Q: The target is a GAF domain-containing protein from Betaproteobacteria.

Target sequence: MVNDEQRRLEKLYALGLLDSAPEDFFDTITRVASTILDTPISLISLVDEHRQWFKSKHGVEVSETARDISFCTHAVESGEQLIVENALTDERFARNPLVLNAPNIRFYAGIPIKSLEGYALGTLCVIDEKPKKPTEKELAG

Starting nanobody sequence: QVQLVESGGGLVQAEGSLRLSCLVSGDLLRYFDVGWYRQAPGKQREFVARITVSGRTTYADSVRGRFTISKDNSKKTLYLQMGSLQPEDTAVYYCRLELFPGYWGQGTQVTVSS

In silico complex, binder last:
Amino acid sequence: MVNDEQRRLEKLYALGLLDSAPEDFFDTITRVASTILDTPISLISLVDEHRQWFKSKHGVEVSETARDISFCTHAVESGEQLIVENALTDERFARNPLVLNAPNIRFYAGIPIKSLEGYALGTLCVIDEKPKKPTEKELAG
Amino acid sequence: QVQLVESGGGLVQAEGSLRLSCLVSGDLLRYFDVGWYRQAPGKQREFVARITVSGRTTYADSVRGRFTISKDNSKKTLYLQMGSLQPEDTAVYYCRLELFPGYWGQGTQVTVSS
Repeated sequence: MVNDEQRRLEKLYALGLLDSAPEDFFDTITRVASTILDTPISLISLVDEHRQWFKSKHGVEVSETARDISFCTHAVESGEQLIVENALTDERFARNPLVLNAPNIRFYAGIPIKSLEGYALGTLCVIDEKPKKPTEKELAG
Repeated sequence: QVQLVESGGGLVQAEGSLRLSCLVSGDLLRYFDVGWYRQAPGKQREFVARITVSGRTTYADSVRGRFTISKDNSKKTLYLQMGSLQPEDTAVYYCRLELFPGYWGQGTQVTVSS
């Protein structure tokens, strides 16, 4: 368990993306995701040891938060997409500071971004303050 | 409810030192980046210092080497140690918690006399 997380972090650090300047490639991806899912917020979140750091952020100004309150961490740990249709009714998130305070998350959808070796390094996600049930077509896009 | 309460301001002579504190409600200091800003009379509010969740610090050029930002999560307090103070450091100092959007305290006055 610890060695697997250490290897995941090694792959993340090898990318050299943490704390780097914004890049048009990633910003285009978050902008498109926001459009496809019709959400005000989209992020590419990299999950570091103790924080999530946003390589791309559409609709928000914040650069990072603690890992403990991250929705994206749940997708990273499972290695699978995470869909939360209404965070207020989900035991994992109902008392989360990001749900109780701005941005008042209700809807979250995220897919893991994986290294070639299969380690989940972060997520591409979309976020809305309103509950949502995405269609299969929207999720495929 | 988010609450930020600054303290420690006052009058100090040039070349003096002062330590500002900002008490942050709940466990919010643990989860979000925090910083100090200041606003001199007739001027726009400007960035002073920031400390990240992981403890990395960033300073405005005008204060680098003279001010030190720190925090103590167990005391829920953000600090700004200000040294080598000059009259141009006179301003209202605000703490800011970097939520979406950020939250501001009410500020504490720092006055540096010559």

A: Every structure and outcome here is a computed prediction, untested by experiment.

Q: Which direction does predicted binding move with Y31W, numbering sequentially along each chain?

A: Nowhere; it stays about flat. The binder's Tyr31, in CDR1, makes a backbone-to-backbone hydrogen bond with target Ala66 and rests against Ala66, Asp68, Ile69 and Pro97. Tryptophan keeps all of this except the Asp68 contact, so the larger ring seems to fit without adding anything. The starting design remains the parent.

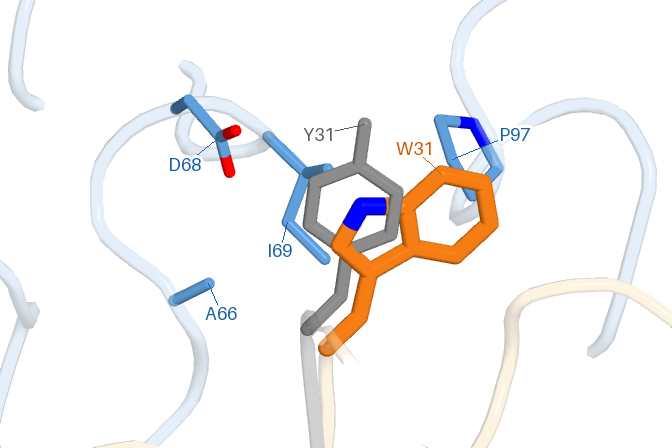
Y31W beside target Ala66, Asp68, Ile69 and Pro97, with the old side chain gray, the new one orange and target residues blue. Dashes in these pictures mark polar contacts in a single prediction; the text counts only contacts that most of the models share.

Q: Is F32V harmful or helpful to the modelled complex?

A: Harmful. The binder's Phe32, also in CDR1, lies against target Thr65, Ile69 and Leu98. With valine, no reliable binding pose emerges, perhaps because the short side chain cannot fill this largely nonpolar patch. Phe32 stays.

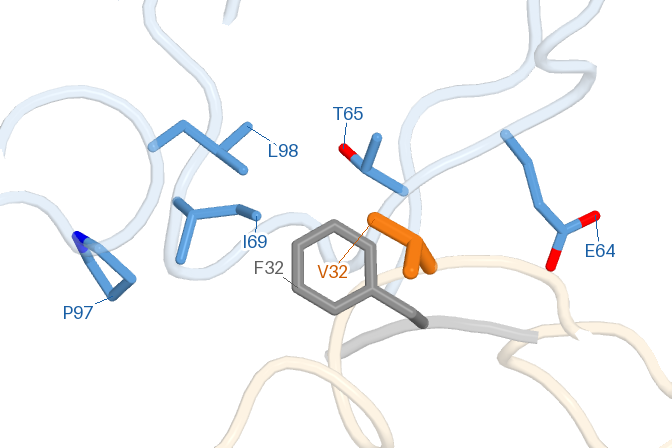
F32V with target Glu64, Thr65, Ile69, Pro97 and Leu98.

Q: Would D33Y help or hurt the predicted interaction?

A: Hurt, badly. The binder's Asp33, in CDR1, touches target Glu64, putting like charges close together. Tyrosine removes that apparent repulsion, yet the complex can no longer be modelled with confidence. The old contacts don't explain the loss, and the mutation is dropped.

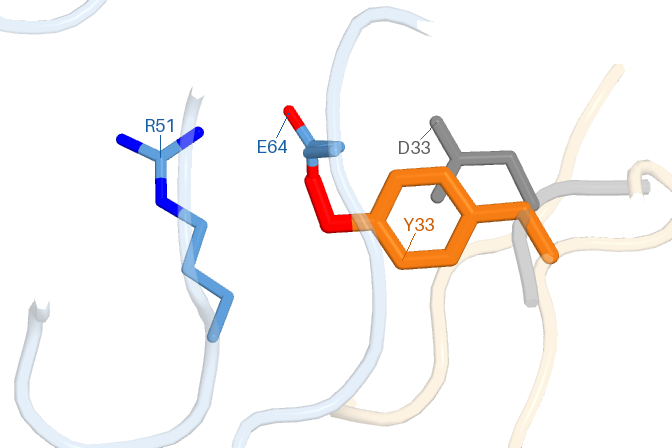
D33Y near target Arg51 and Glu64.

Q: Is predicted binding better after Y31G, or not?

A: Not better; essentially unchanged. Glycine gives up the ring's contacts with target Ala66, Asp68, Ile69 and Pro97 but keeps the backbone hydrogen bond to Ala66. This suggests that the main chain matters more here than the side chain. The parent keeps tyrosine.

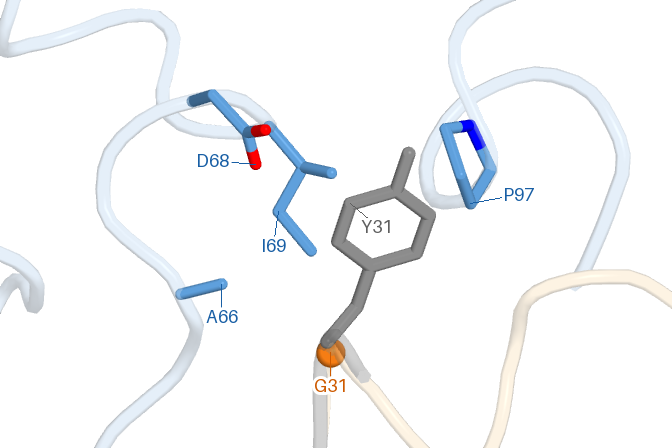
Y31G with target Ala66, Asp68, Ile69 and Pro97.

Q: How do T52N and S54I together alter the modelled interaction?

A: It is enhanced. In the binder's CDR2, Thr52 and Ser54 only graze target Glu64. Asn52 now lies against Glu64 and hydrogen-bonds to it, as suits an amide facing a carboxylate, while Ile54 offers a nonpolar surface to target His50 and Arg51. The binder's Val53 also gains contact with Glu64. Either mutation could be responsible, and both enter the new parent.

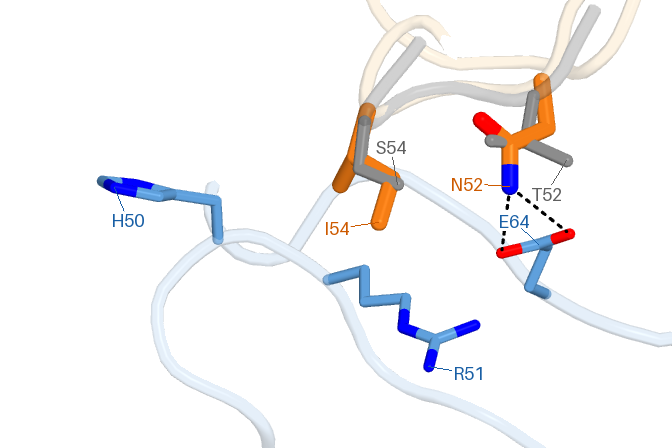
T52N and S54I beside target His50, Arg51 and Glu64.

Q: Would you expect Y31W to destabilise the complex in this new parent?

A: No, predicted stability stays about the same. Tryptophan again preserves the backbone bond to target Ala66 and the contacts with Ala66, Ile69 and Pro97, while losing Asp68. The altered CDR2 apparently creates no need for a larger ring, and tyrosine stays.

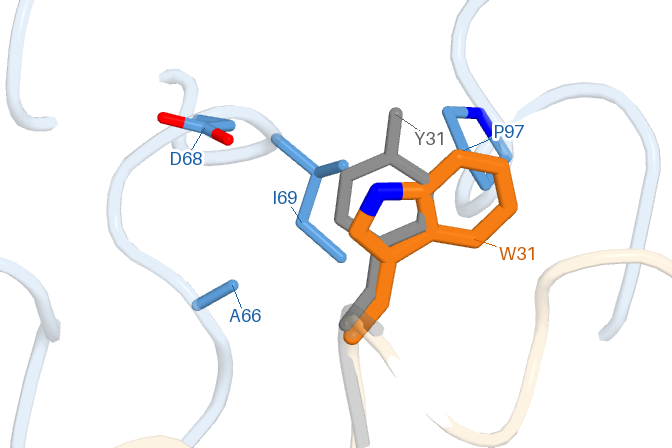
Y31W among target Ala66, Asp68, Ile69 and Pro97.

Q: Which way does predicted binding move with D33Y plus V53A?

A: Sharply downward. In the parent, the binder's Asp33 touches target Glu64, and Val53 covers the Glu64, Thr65 and Ala66 stretch of strand. The double mutant has no dependable pose. Alanine would cover less of that strand, but D33Y alone already causes a similar loss, so V53A cannot be judged. Neither is kept.

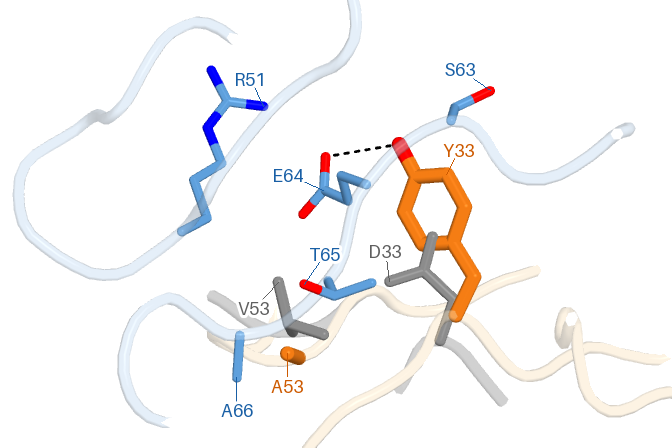
D33Y and V53A with target Arg51, Ser63, Glu64, Thr65 and Ala66.

Q: Is G102S harmful or helpful in the predictions?

A: Neither; roughly neutral. This position in the binder's CDR3 has no consistent target contact as glycine or serine, so the added hydroxyl presumably finds no partner there. The binder's Phe100 loses contact with target Ala102 at no evident cost. The parent stands.

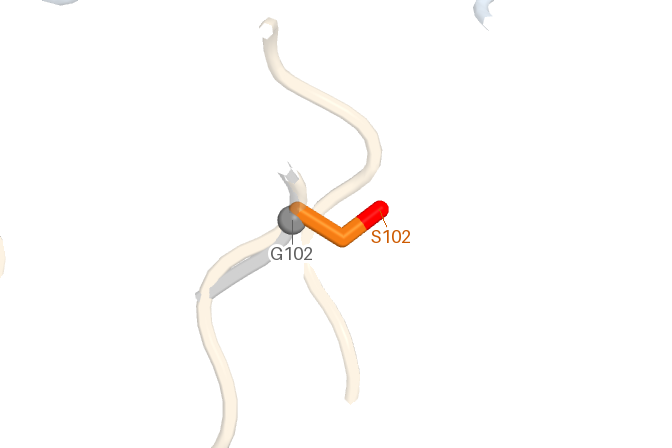
G102S, with no target residue close enough to be drawn.

Q: Would L28Y with N52T help or hurt modelled binding?

A: Neither, really. The binder's Leu28, in CDR1, only brushes target Pro97 and Asn101, whereas tyrosine lies against both and hydrogen-bonds to Asn101. Returning to Thr52 gives up the asparagine's bond to target Glu64, although the binder's Val53 gains a backbone hydrogen bond to that residue. Its Phe100 also loses target Ala102. Gains and losses may cancel, and neither mutation is carried forward.

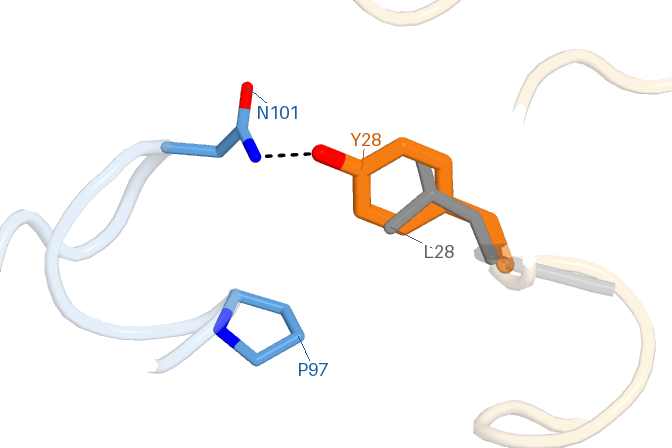
L28Y next to target Pro97 and Asn101.

Q: Is binding predicted to be better after L99G, or not?

A: Better, yes. The binder's Leu99, in CDR3, skims target Val62, Asn101 and Ala102. Glycine retains only a faint contact with Val62, and the binder's Phe100 loses target Ala102. No new contact accounts for the gain, though glycine's flexibility might let the loop settle more comfortably. L99G joins the parent.

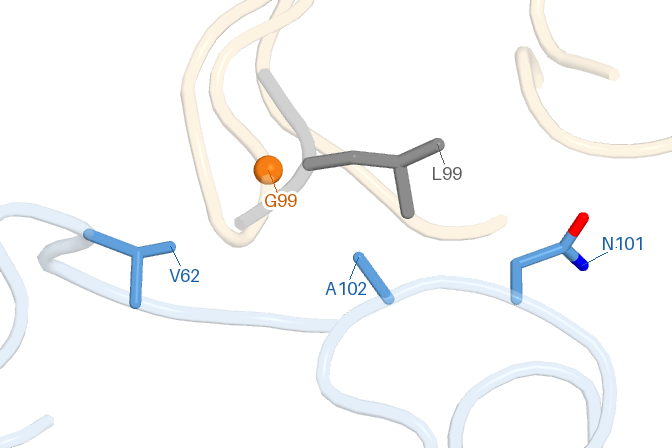
L99G near target Val62, Asn101 and Ala102.

Q: How do Y31F and Y103F together alter the predicted interaction?

A: It is greatly diminished. The binder's Phe31 keeps the tyrosine's contacts, and Phe103, in CDR3, presses against target Ala102, which Tyr103 hardly reaches. Elsewhere, the binder's Val2, Arg30 and Asn52 gain interactions with target Asn101, Asp68 and Glu64 respectively, while its Val53 loses Ala66 and its Ile54 loses His50.

These shifts don't explain so large a drop. The tolerance seen at position 31 casts suspicion on Y103F, but that mutation is never tested alone. Both tyrosines stay.

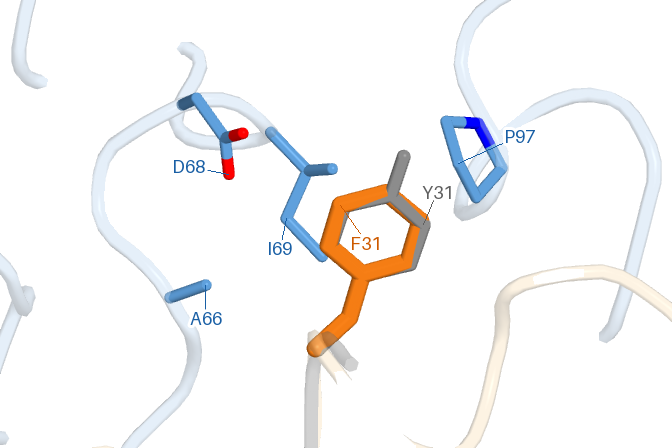
Y31F beside target Ala66, Asp68, Ile69 and Pro97.

Q: Would you expect L28R with D33N to destabilise the complex?

A: Yes, it is predicted to be strongly destabilised. The binder's Arg28 hydrogen-bonds to the backbone of target Ala102, where leucine only grazes Asn101, and Asn33 replaces the like-charge pairing with a hydrogen bond to target Glu64. However, the binder's Phe32 loses target Leu98, and its Phe100 loses Thr65. The new bonds may not compensate for that lost packing. Blame cannot be divided between the mutations, and both are dropped.

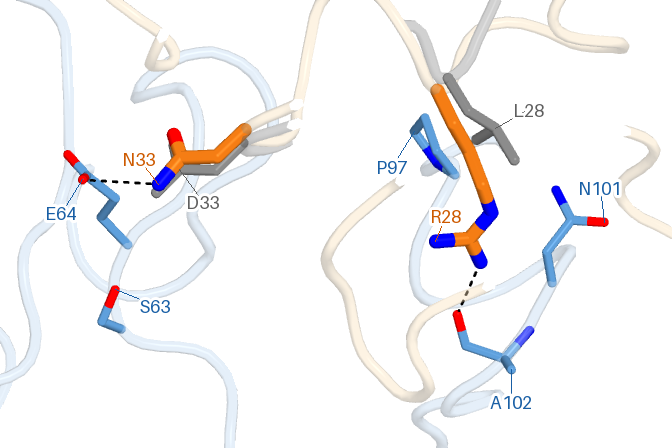
L28R and D33N with target Ser63, Glu64, Pro97, Asn101 and Ala102.

Q: Which direction does modelled binding move with D33S and G99P?

A: Steeply downward. The binder's Ser33 hydrogen-bonds to target Glu64, and Pro99 sits more firmly against target Val62 than glycine does. Its Arg30 and Asn52 gain polar links to target Asp68 and Glu64. But its Phe100 loses target Phe54 and Val60 while gaining Ala102, and its Ile54 loses His50. Rigid proline may displace the neighbouring ring, though losing Asp33 could equally be responsible. The parent is unchanged.

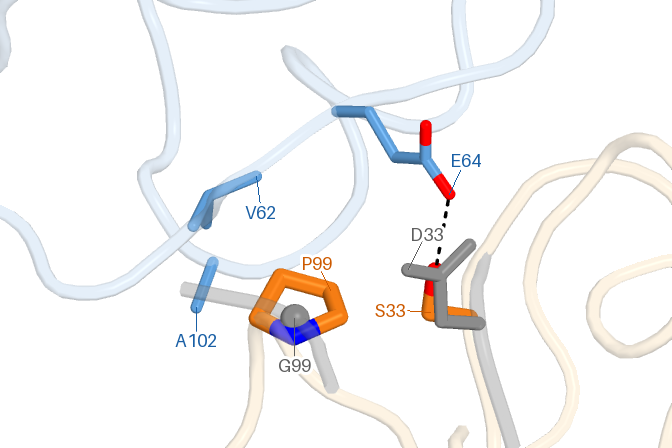
D33S and G99P near target Val62, Glu64 and Ala102.

Q: Is L28F harmful or helpful to the predicted complex?

A: Helpful. The binder's Phe28 rests against target Asn101, which leucine scarcely touches. Its Arg30 also forms a salt bridge with target Asp68, while its Tyr31 and Val53 lose packing against Ala66. A flat ring plausibly covers Asn101 better. Tyrosine reaches it too, but any benefit in that trial may be masked by N52T. L28F enters the parent.

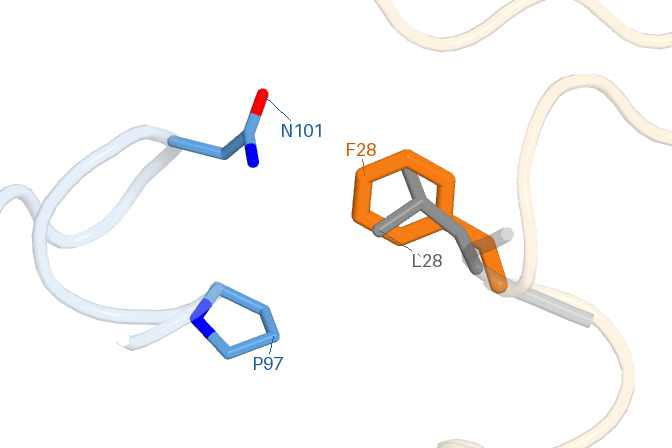
L28F beside target Pro97 and Asn101.

Q: Would D33H with F100A help or hurt predicted binding?

A: Hurt, severely. The binder's Phe100 nestles among target Phe54, Val60, Val62, Thr65, Leu98 and Pro103, and alanine reaches only the valines. The binder's His33 hydrogen-bonds to target Glu64, and its Val53 gains a backbone bond to Glu64 and contact with Ala66. Emptying a hydrophobic pocket is a plausible cause, but every trial replacing Asp33 fares badly, so F100A cannot take sole blame. Neither is kept.

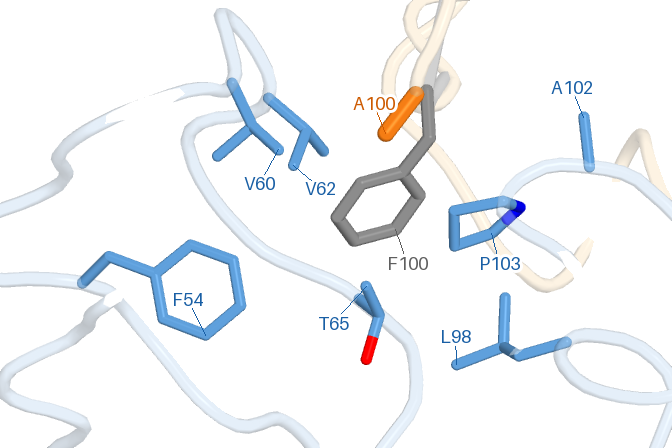
F100A with target Phe54, Val60, Val62, Thr65, Leu98, Ala102 and Pro103.

Q: Which design comes out best overall?

A: The one carrying L28F, T52N, S54I and L99G. It is predicted to bind far better than the starting design, with a confidently modelled interface.

Its sequence is: QVQLVESGGGLVQAEGSLRLSCLVSGDFLRYFDVGWYRQAPGKQREFVARINVIGRTTYADSVRGRFTISKDNSKKTLYLQMGSLQPEDTAVYYCRLEGFPGYWGQGTQVTVSS

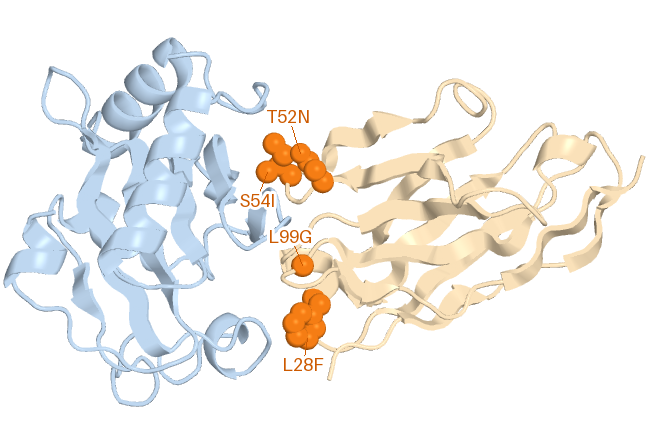
The whole final complex, with the target pale blue, the binder pale orange and side chains that differ from the start shown as orange spheres.

Q: What does this target want from a binder?

A: The predictions favor aromatic rings on its nonpolar surfaces: the binder's Phe100 in the pocket around target Phe54, Val60 and Val62, and its Phe32 against Thr65 and Leu98. At the edge, they favor the binder's Phe28 against target Asn101. Binder position 31 supplies a backbone bond to target Ala66 and tolerates very different side chains.

In CDR2, they favor Asn52 and Ile54 as a pair, although the asparagine's hydrogen bond does not persist in the final model. The binder's Val53 covers target Arg51, Glu64 and Thr65, and its Ile54 also leans on Arg51. Its Arg30 and Arg56 form salt bridges with target Asp68 and Asp19, though neither arginine is tested by mutation. In CDR3, glycine is favored over leucine at position 99.

The predictions argue against shrinking the binder's Phe32 and, less directly, against shrinking Phe100, putting proline at 99 or combining Y31F with Y103F. They also favor keeping Asp33 despite its like-charged neighbour, target Glu64. Only tyrosine is tried there alone, but every design without the aspartate is predicted to bind far worse, even when the replacement gains a hydrogen bond.